# Side-chain changes in a minibinder against an SRPBCC family protein

A protein surface rich in leucine, isoleucine and tryptophan offers a binder plenty to bury but few polar groups to fix its orientation. This was the problem posed by the site studied here, on an SRPBCC family protein from Actinomycetes. All structures and outcomes below were computed, and none was measured in a laboratory.

Target sequence: MMGVMTVTATGAATPELAWRRSYYLQRWTAWAPHLTGVDADTPTLAAGTRGRVEILRIATARFRILRVNPQARTWTWRVRVGPLNLLLDHGLDELPTGTRAWVRIRGPWLILALYRPLMWWALRRLVSATNLGTTLGTDKT

Starting sequence of the 66-residue minibinder: DDDDDDDDESDSERKRKLKKFIKKFAKAMQRLAKRFLENDDDGDSPEARAAMEEMLEIREAILDAL

Co-folded model of the target and the binder:
Amino acid sequence: MMGVMTVTATGAATPELAWRRSYYLQRWTAWAPHLTGVDADTPTLAAGTRGRVEILRIATARFRILRVNPQARTWTWRVRVGPLNLLLDHGLDELPTGTRAWVRIRGPWLILALYRPLMWWALRRLVSATNLGTTLGTDKT
Amino acid sequence: DDDDDDDDESDSERKRKLKKFIKKFAKAMQRLAKRFLENDDDGDSPEARAAMEEMLEIREAILDAL
Repeated sequence: MMGVMTVTATGAATPELAWRRSYYLQRWTAWAPHLTGVDADTPTLAAGTRGRVEILRIATARFRILRVNPQARTWTWRVRVGPLNLLLDHGLDELPTGTRAWVRIRGPWLILALYRPLMWWALRRLVSATNLGTTLGTDKT
Repeated sequence: DDDDDDDDESDSERKRKLKKFIKKFAKAMQRLAKRFLENDDDGDSPEARAAMEEMLEIREAILDAL
């Protein structure tokens, strides 16, 4: 039942821009279309930060940031939502043309399968050179 | 208190709770995808549209298996 899934996406944003979108937690709703709210102990990505994210306005997930390496542009968090406990490792790699974002997710395979296209969409928005606006995907900013 | 992480909760009960959550999550994702597909002038790439359609297909497959 448990599995591991890796999702990647590339885009024209610089690694610095994509990292800033990850680093400021209130910006998560701008690129992750399934996140409709964020409430956390700190405004920035730091090891030990705890908080909640609202998912699609139907569920609240509790999270804890486990590790943050700004130099490598990687971070890890654990998310609990209902009966689910997910472990997610994120990273950004510099490319000649922009940035590759990746996430490795451990969790129940049915949830991973559902989440895969949505996470890909979120990562595409994370590395997009276009300014981002609302929670749902648009090219307006 | 309904904390049933204890070993007395059967695997069947835990599996049932997970299936219920998956159905709720899949329905919410369907609503997101339908709003995207109904909004034709948002300028999304064909790749983004294909991802939304894939999400709907995966949802149907998972719900049929449950």

Each round altered the best design so far, called the reference, and compared the variant with it. The first reference was the starting design, which could not be placed on the target with confidence.

## Round 1: K24→R

The change K24→R, in the binder's first helix, scored about level with the reference and was not kept. Arginine preserved the positive charge while offering more hydrogen-bond donors, but neither design had a reliable pose from which to read contacts.

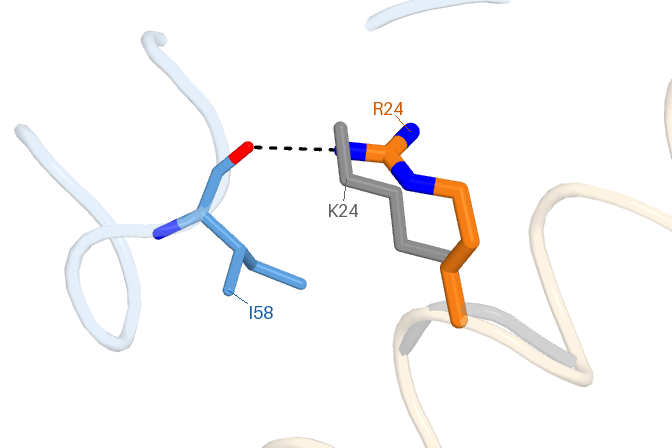
The K24→R change near target I58, with the old side chain in gray, the new one in orange and the target in blue. Throughout, dashed lines are the polar contacts of just the one model drawn; the text follows the consensus of the predictions, so the two can differ.

## Round 2: A48→V

With A48→V, in the second helix, the binder was superior by the score and became the reference. A credible pose now emerged, with V48 lying against target W120 and W121. Valine's extra methyl groups probably gave these broad indole rings enough nonpolar surface to help locate the helix.

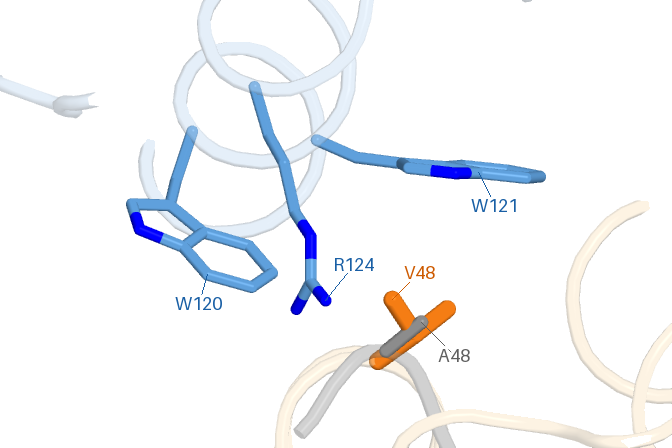
The A48→V change with target W120, W121 and R124.

## Round 3: A51→S

One helical turn further on, A51→S gave a poorer predicted binder and was discarded. Serine retained alanine's contact with target W120 and added a hydrogen bond to the backbone of target P117. Elsewhere, binder E54 gained a salt bridge with target R116, while binder L32 lost target L136. The new polar bonds may not have repaid the cost of removing water from a hydroxyl, and serine also favors helices less than alanine does.

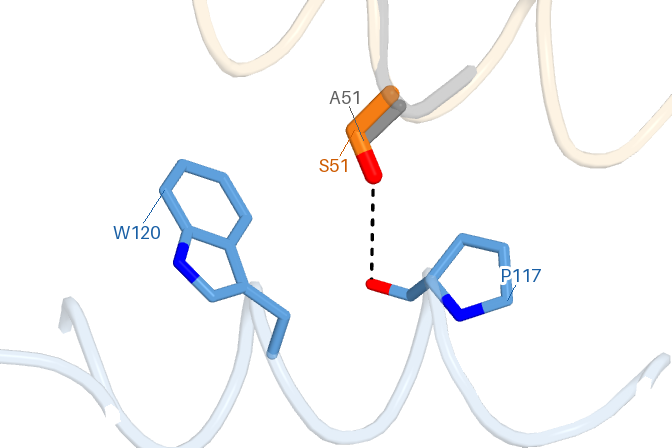
The A51→S change beside target P117 and W120.

## Round 4: F25→V

F25→V, in the first helix, scored below the reference. The phenyl ring had rested against target L56, L114 and Y115, whereas valine only grazed target L56 and I58. Binder L32 also lost target L136, and binder S45 lost its hydrogen bond to target R124. Valine was probably too short to fill the space between these hydrophobic side chains.

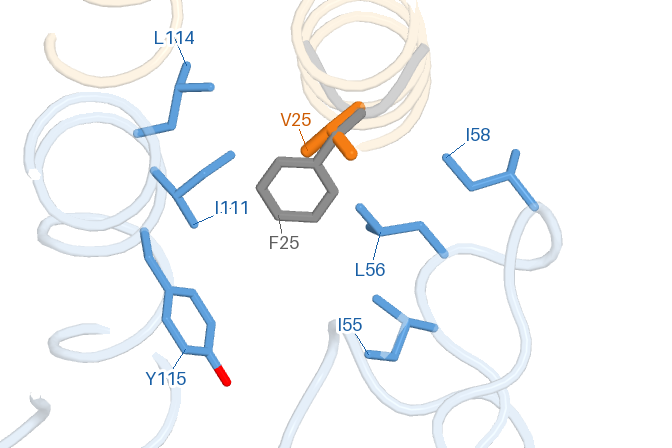
The F25→V change among target I55, L56, I58, I111, L114 and Y115.

## Round 5: M52→N

The second-helix change M52→N was far inferior by the score. Methionine had lain against target W121, and with asparagine the complex had no dependable pose. A short, polar amide was presumably a poor substitute for a flexible nonpolar chain beside an indole ring.

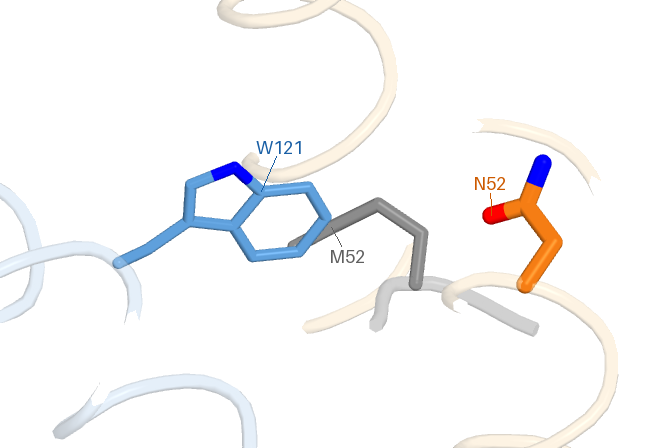
The M52→N change next to target W121.

## Round 6: I22→W

I22→W, in the first helix, produced a much poorer predicted binder. Isoleucine had nestled against L110 and I111 on a target helix, but the variant could not be positioned reliably. Tryptophan is also hydrophobic, so its size and rigid shape were the likelier difficulty.

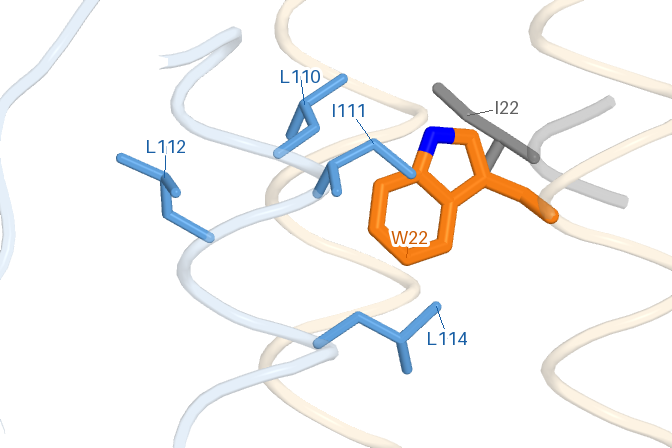
The I22→W variant laid onto the earlier design's pose, with target L110, I111, L112 and L114.

## Round 7: F21→L/V48→L

Changing both helices through F21→L/V48→L gave a design that scored far below the reference. Binder F21 had covered target V81, P83 and L84, and V48 had met target W120 and W121. No trustworthy pose remained. Both replacements were nonpolar, suggesting that shape mattered, although the loss could not be assigned to either alone.

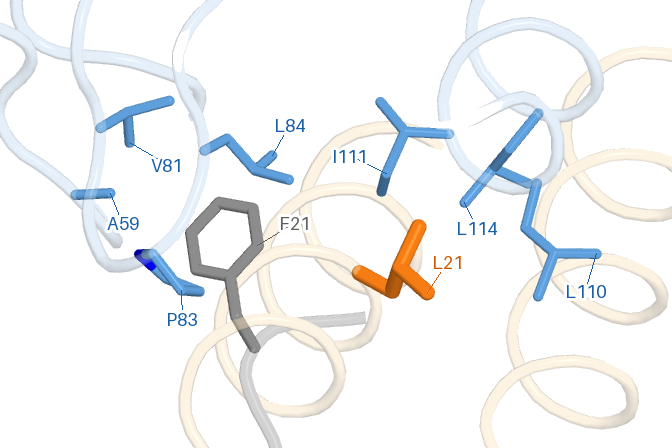
The F21→L change, with the double variant laid onto the earlier design's pose near target V81, P83, L84, L110, I111 and L114.

## Round 8: F21→Y

F21→Y was inferior by the score. Tyrosine kept the ring that had contacted target V81, P83 and L84, yet the binder's placement became uncertain. The added hydroxyl may have lacked room or a hydrogen-bond partner in this nonpolar patch.

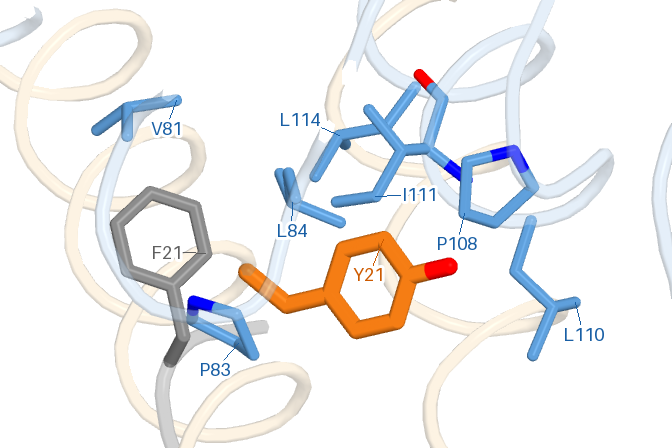
The F21→Y variant laid onto the earlier design's pose, with target V81, P83, L84, P108, L110, I111 and L114.

## Round 9: M52→S

Serine at position 52, M52→S, scored far below the reference. As with asparagine, the pose in which methionine met target W121 gave way to no reliable arrangement. Together, these results suggested that the tryptophan needed a nonpolar neighbor.

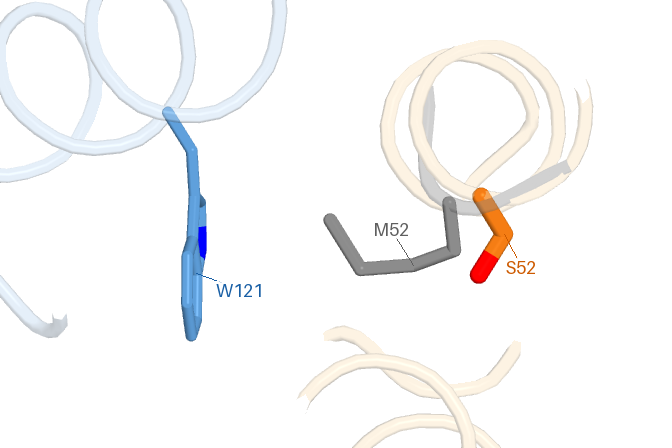
The M52→S change next to target W121.

## Round 10: F21→K/V48→A

The pair F21→K/V48→A made a far poorer predicted binder. It replaced the ring facing target V81, P83 and L84 with a charged chain and removed the valine facing target W120 and W121, leaving no convincing pose. Undoing the change from round 2 probably contributed, so lysine's own effect could not be separated.

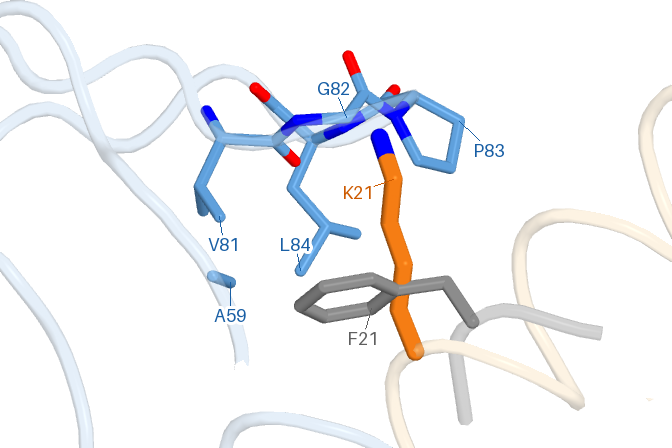
The F21→K change, with the double variant laid onto the earlier design's pose near target A59, V81, G82, P83 and L84.

## Round 11: V48→W

V48→W scored below the reference. Whereas valine had touched both target W120 and W121, the larger side chain met only W121. The contacts of binder L32 with target L136 and binder S45 with target R124 also disappeared. Considered alongside alanine, this suggested that position 48 suited moderate bulk.

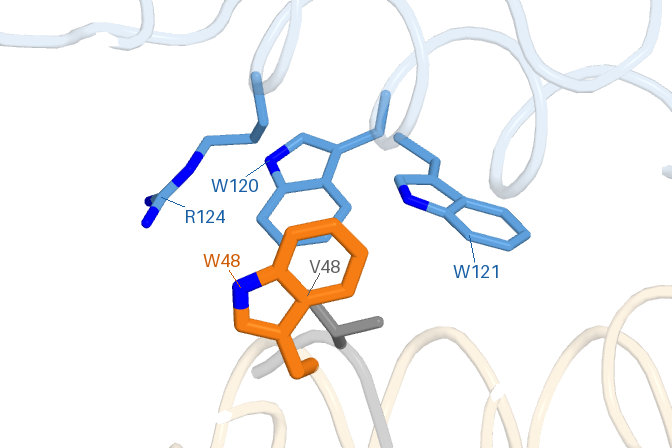
The V48→W change with target W120, W121 and R124.

## Round 12: F25→M/S45→A

F25→M/S45→A, affecting the first helix and the connecting loop, was roughly equal by the score, so the reference stood. Methionine kept target L56 and reached target I58, but gave up target L114 and Y115. Alanine could not make serine's hydrogen bond to target R124, and binder L32 and M55 lost target L136 and L118, respectively. Methionine's length may have served where valine's had not, although compensation between the changes could not be excluded.

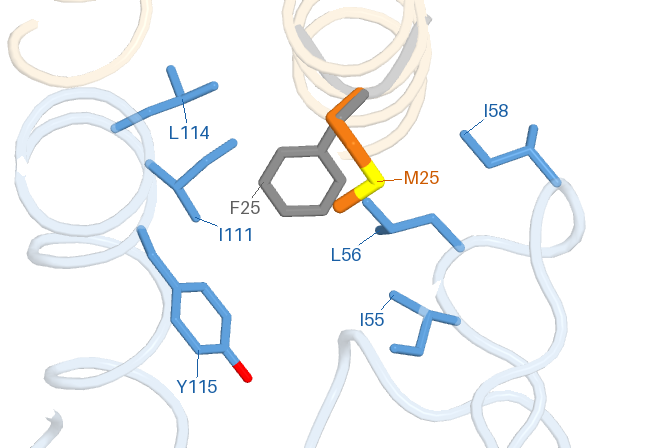
The F25→M change among target I55, L56, I58, I111, L114 and Y115.

## Round 13: M52→V

M52→V scored about the same as the reference and was not adopted. Valine preserved the contact with target W121, though binder S45 lost its bond to target R124. Since valine was tolerated and asparagine and serine were not, nonpolar character appeared to matter more here than length.

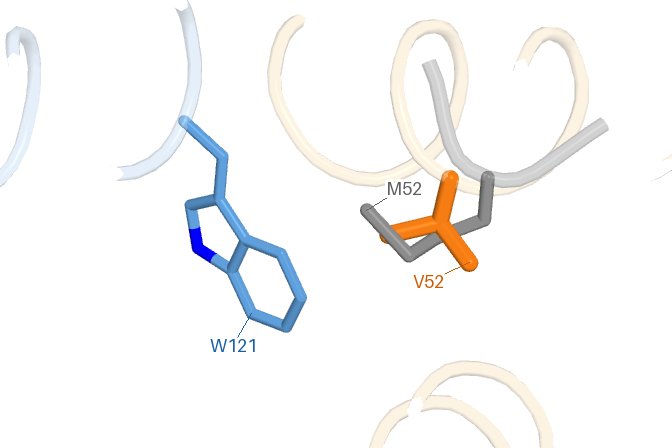
The M52→V change next to target W121.

## Round 14: F21→D

With F21→D, the design was far inferior by the score. A carboxylate replaced the ring that had covered target V81, P83 and L84, and the pose became indeterminate. Burying a charge against these residues would be costly, which may explain why the loss exceeded that with tyrosine.

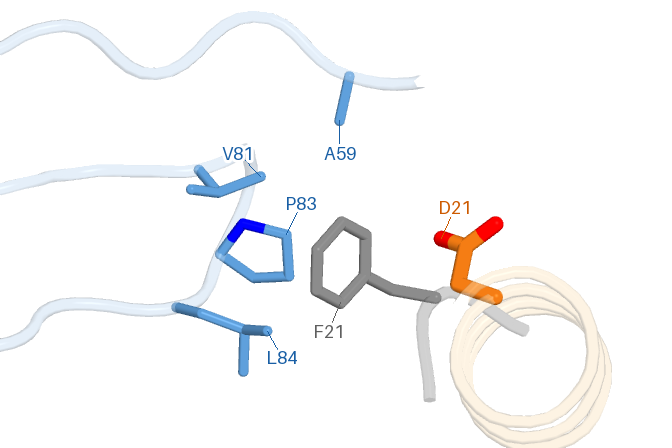
The F21→D change with target A59, V81, P83 and L84.

## Round 15: K24→R

Tested again, now with V48 present, K24→R scored above the reference and was carried forward. Lysine had lain against target I58 and hydrogen-bonded to its backbone, whereas arginine only brushed that residue. Binder E54 gained a salt bridge with target R116, and binder S45 lost its bond to target R124. These contacts did not clearly explain the gain. The contrast with round 1 suggested that a change's value could depend on the binder already having a settled pose.

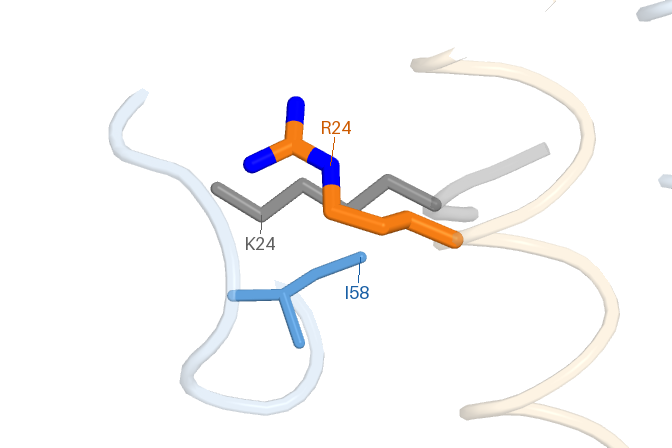
The K24→R change near target I58.

## Round 16: I22→L

The isomeric change I22→L gave a poorer predicted binder. Leucine retained target I111 but lost target L110, and the return of the bond between binder S45 and target R124 did not make up the difference. With volume unchanged, the likely cause was branching, as isoleucine carries its branch nearer the backbone.

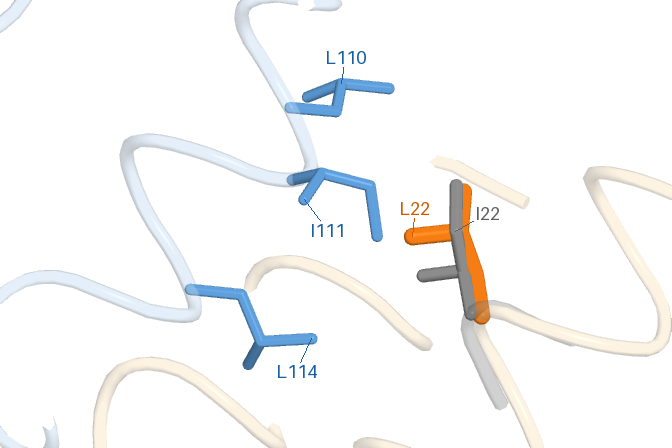
The I22→L change with target L110, I111 and L114.

## Round 17: L18→F/A65→L

L18→F/A65→L, with a change in each helix, was superior by the score and became the reference. Binder L18 had touched only target L84, while phenylalanine also reached target P83, P108 and L110. Binder A65 had scarcely met target L110, while leucine settled against target W109. Binder F25 gained target I111, and the salt bridge from binder E54 to target R116 was lost. Both larger side chains plausibly extended the buried surface, but neither was tested alone.

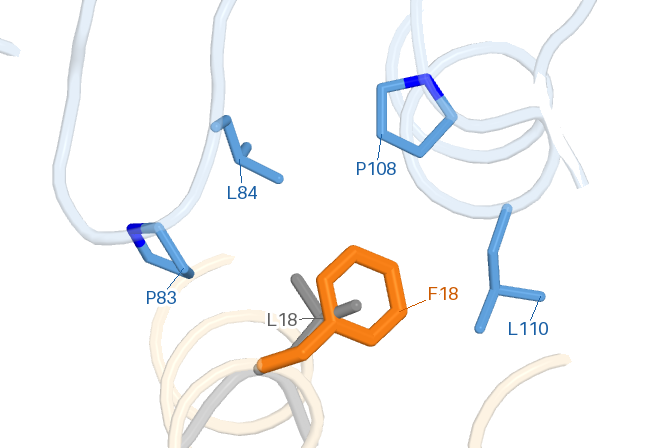
The L18→F change with target P83, L84, P108 and L110.

## The resulting design and the target's preferences

The best design carried L18→F/K24→R/A48→V/A65→L. It was a far better predicted binder than the start, with a confidently modelled interface.

Final sequence: DDDDDDDDESDSERKRKFKKFIKRFAKAMQRLAKRFLENDDDGDSPEVRAAMEEMLEIREAILDLL

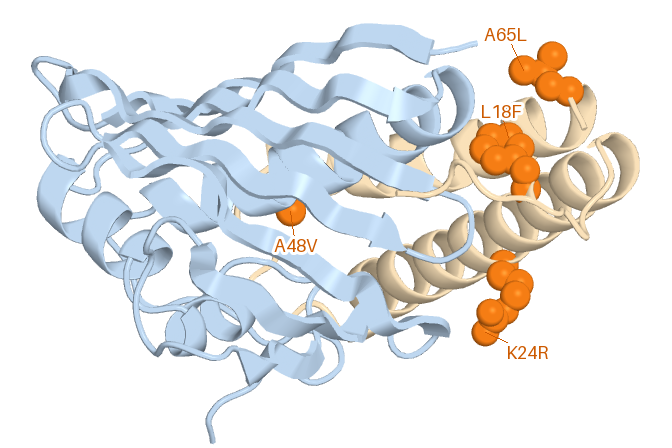
The whole final complex, with the target in pale blue, the binder in pale orange and the side chains that differ from the start as orange spheres.

The predictions favored a largely hydrophobic face spanning both binder helices. On the first, F18 and F21 covered the patch around target P83 and L84, I22 fitted target L110 and I111, and F25 bridged target I55, L56, I111 and L114. Phenylalanine was preferred at 21, isoleucine at 22 and a large nonpolar side chain at 25. Binder M29, L32 and F36 continued this face toward target L118 and W121, but were never varied.

On the second helix, target W120 and W121 favored compact valine at 48, alanine over serine at 51, and methionine or valine at 52. Binder M55, I58 and I62, also untested, ran along the target helix toward L65, which met target W109 and was supported only in combination with F18.

Polar contacts were sparse. In the final model, binder R24, favored over lysine once V48 was present, did hydrogen-bond to the backbone of target I58, and binder E47 paired with target R124. The predictions argued against polar or charged side chains at 21 and 52, tryptophan at 22 or 48, and shortening 25 to valine. Overall, they favored closely fitted nonpolar side chains over additional hydrogen bonds.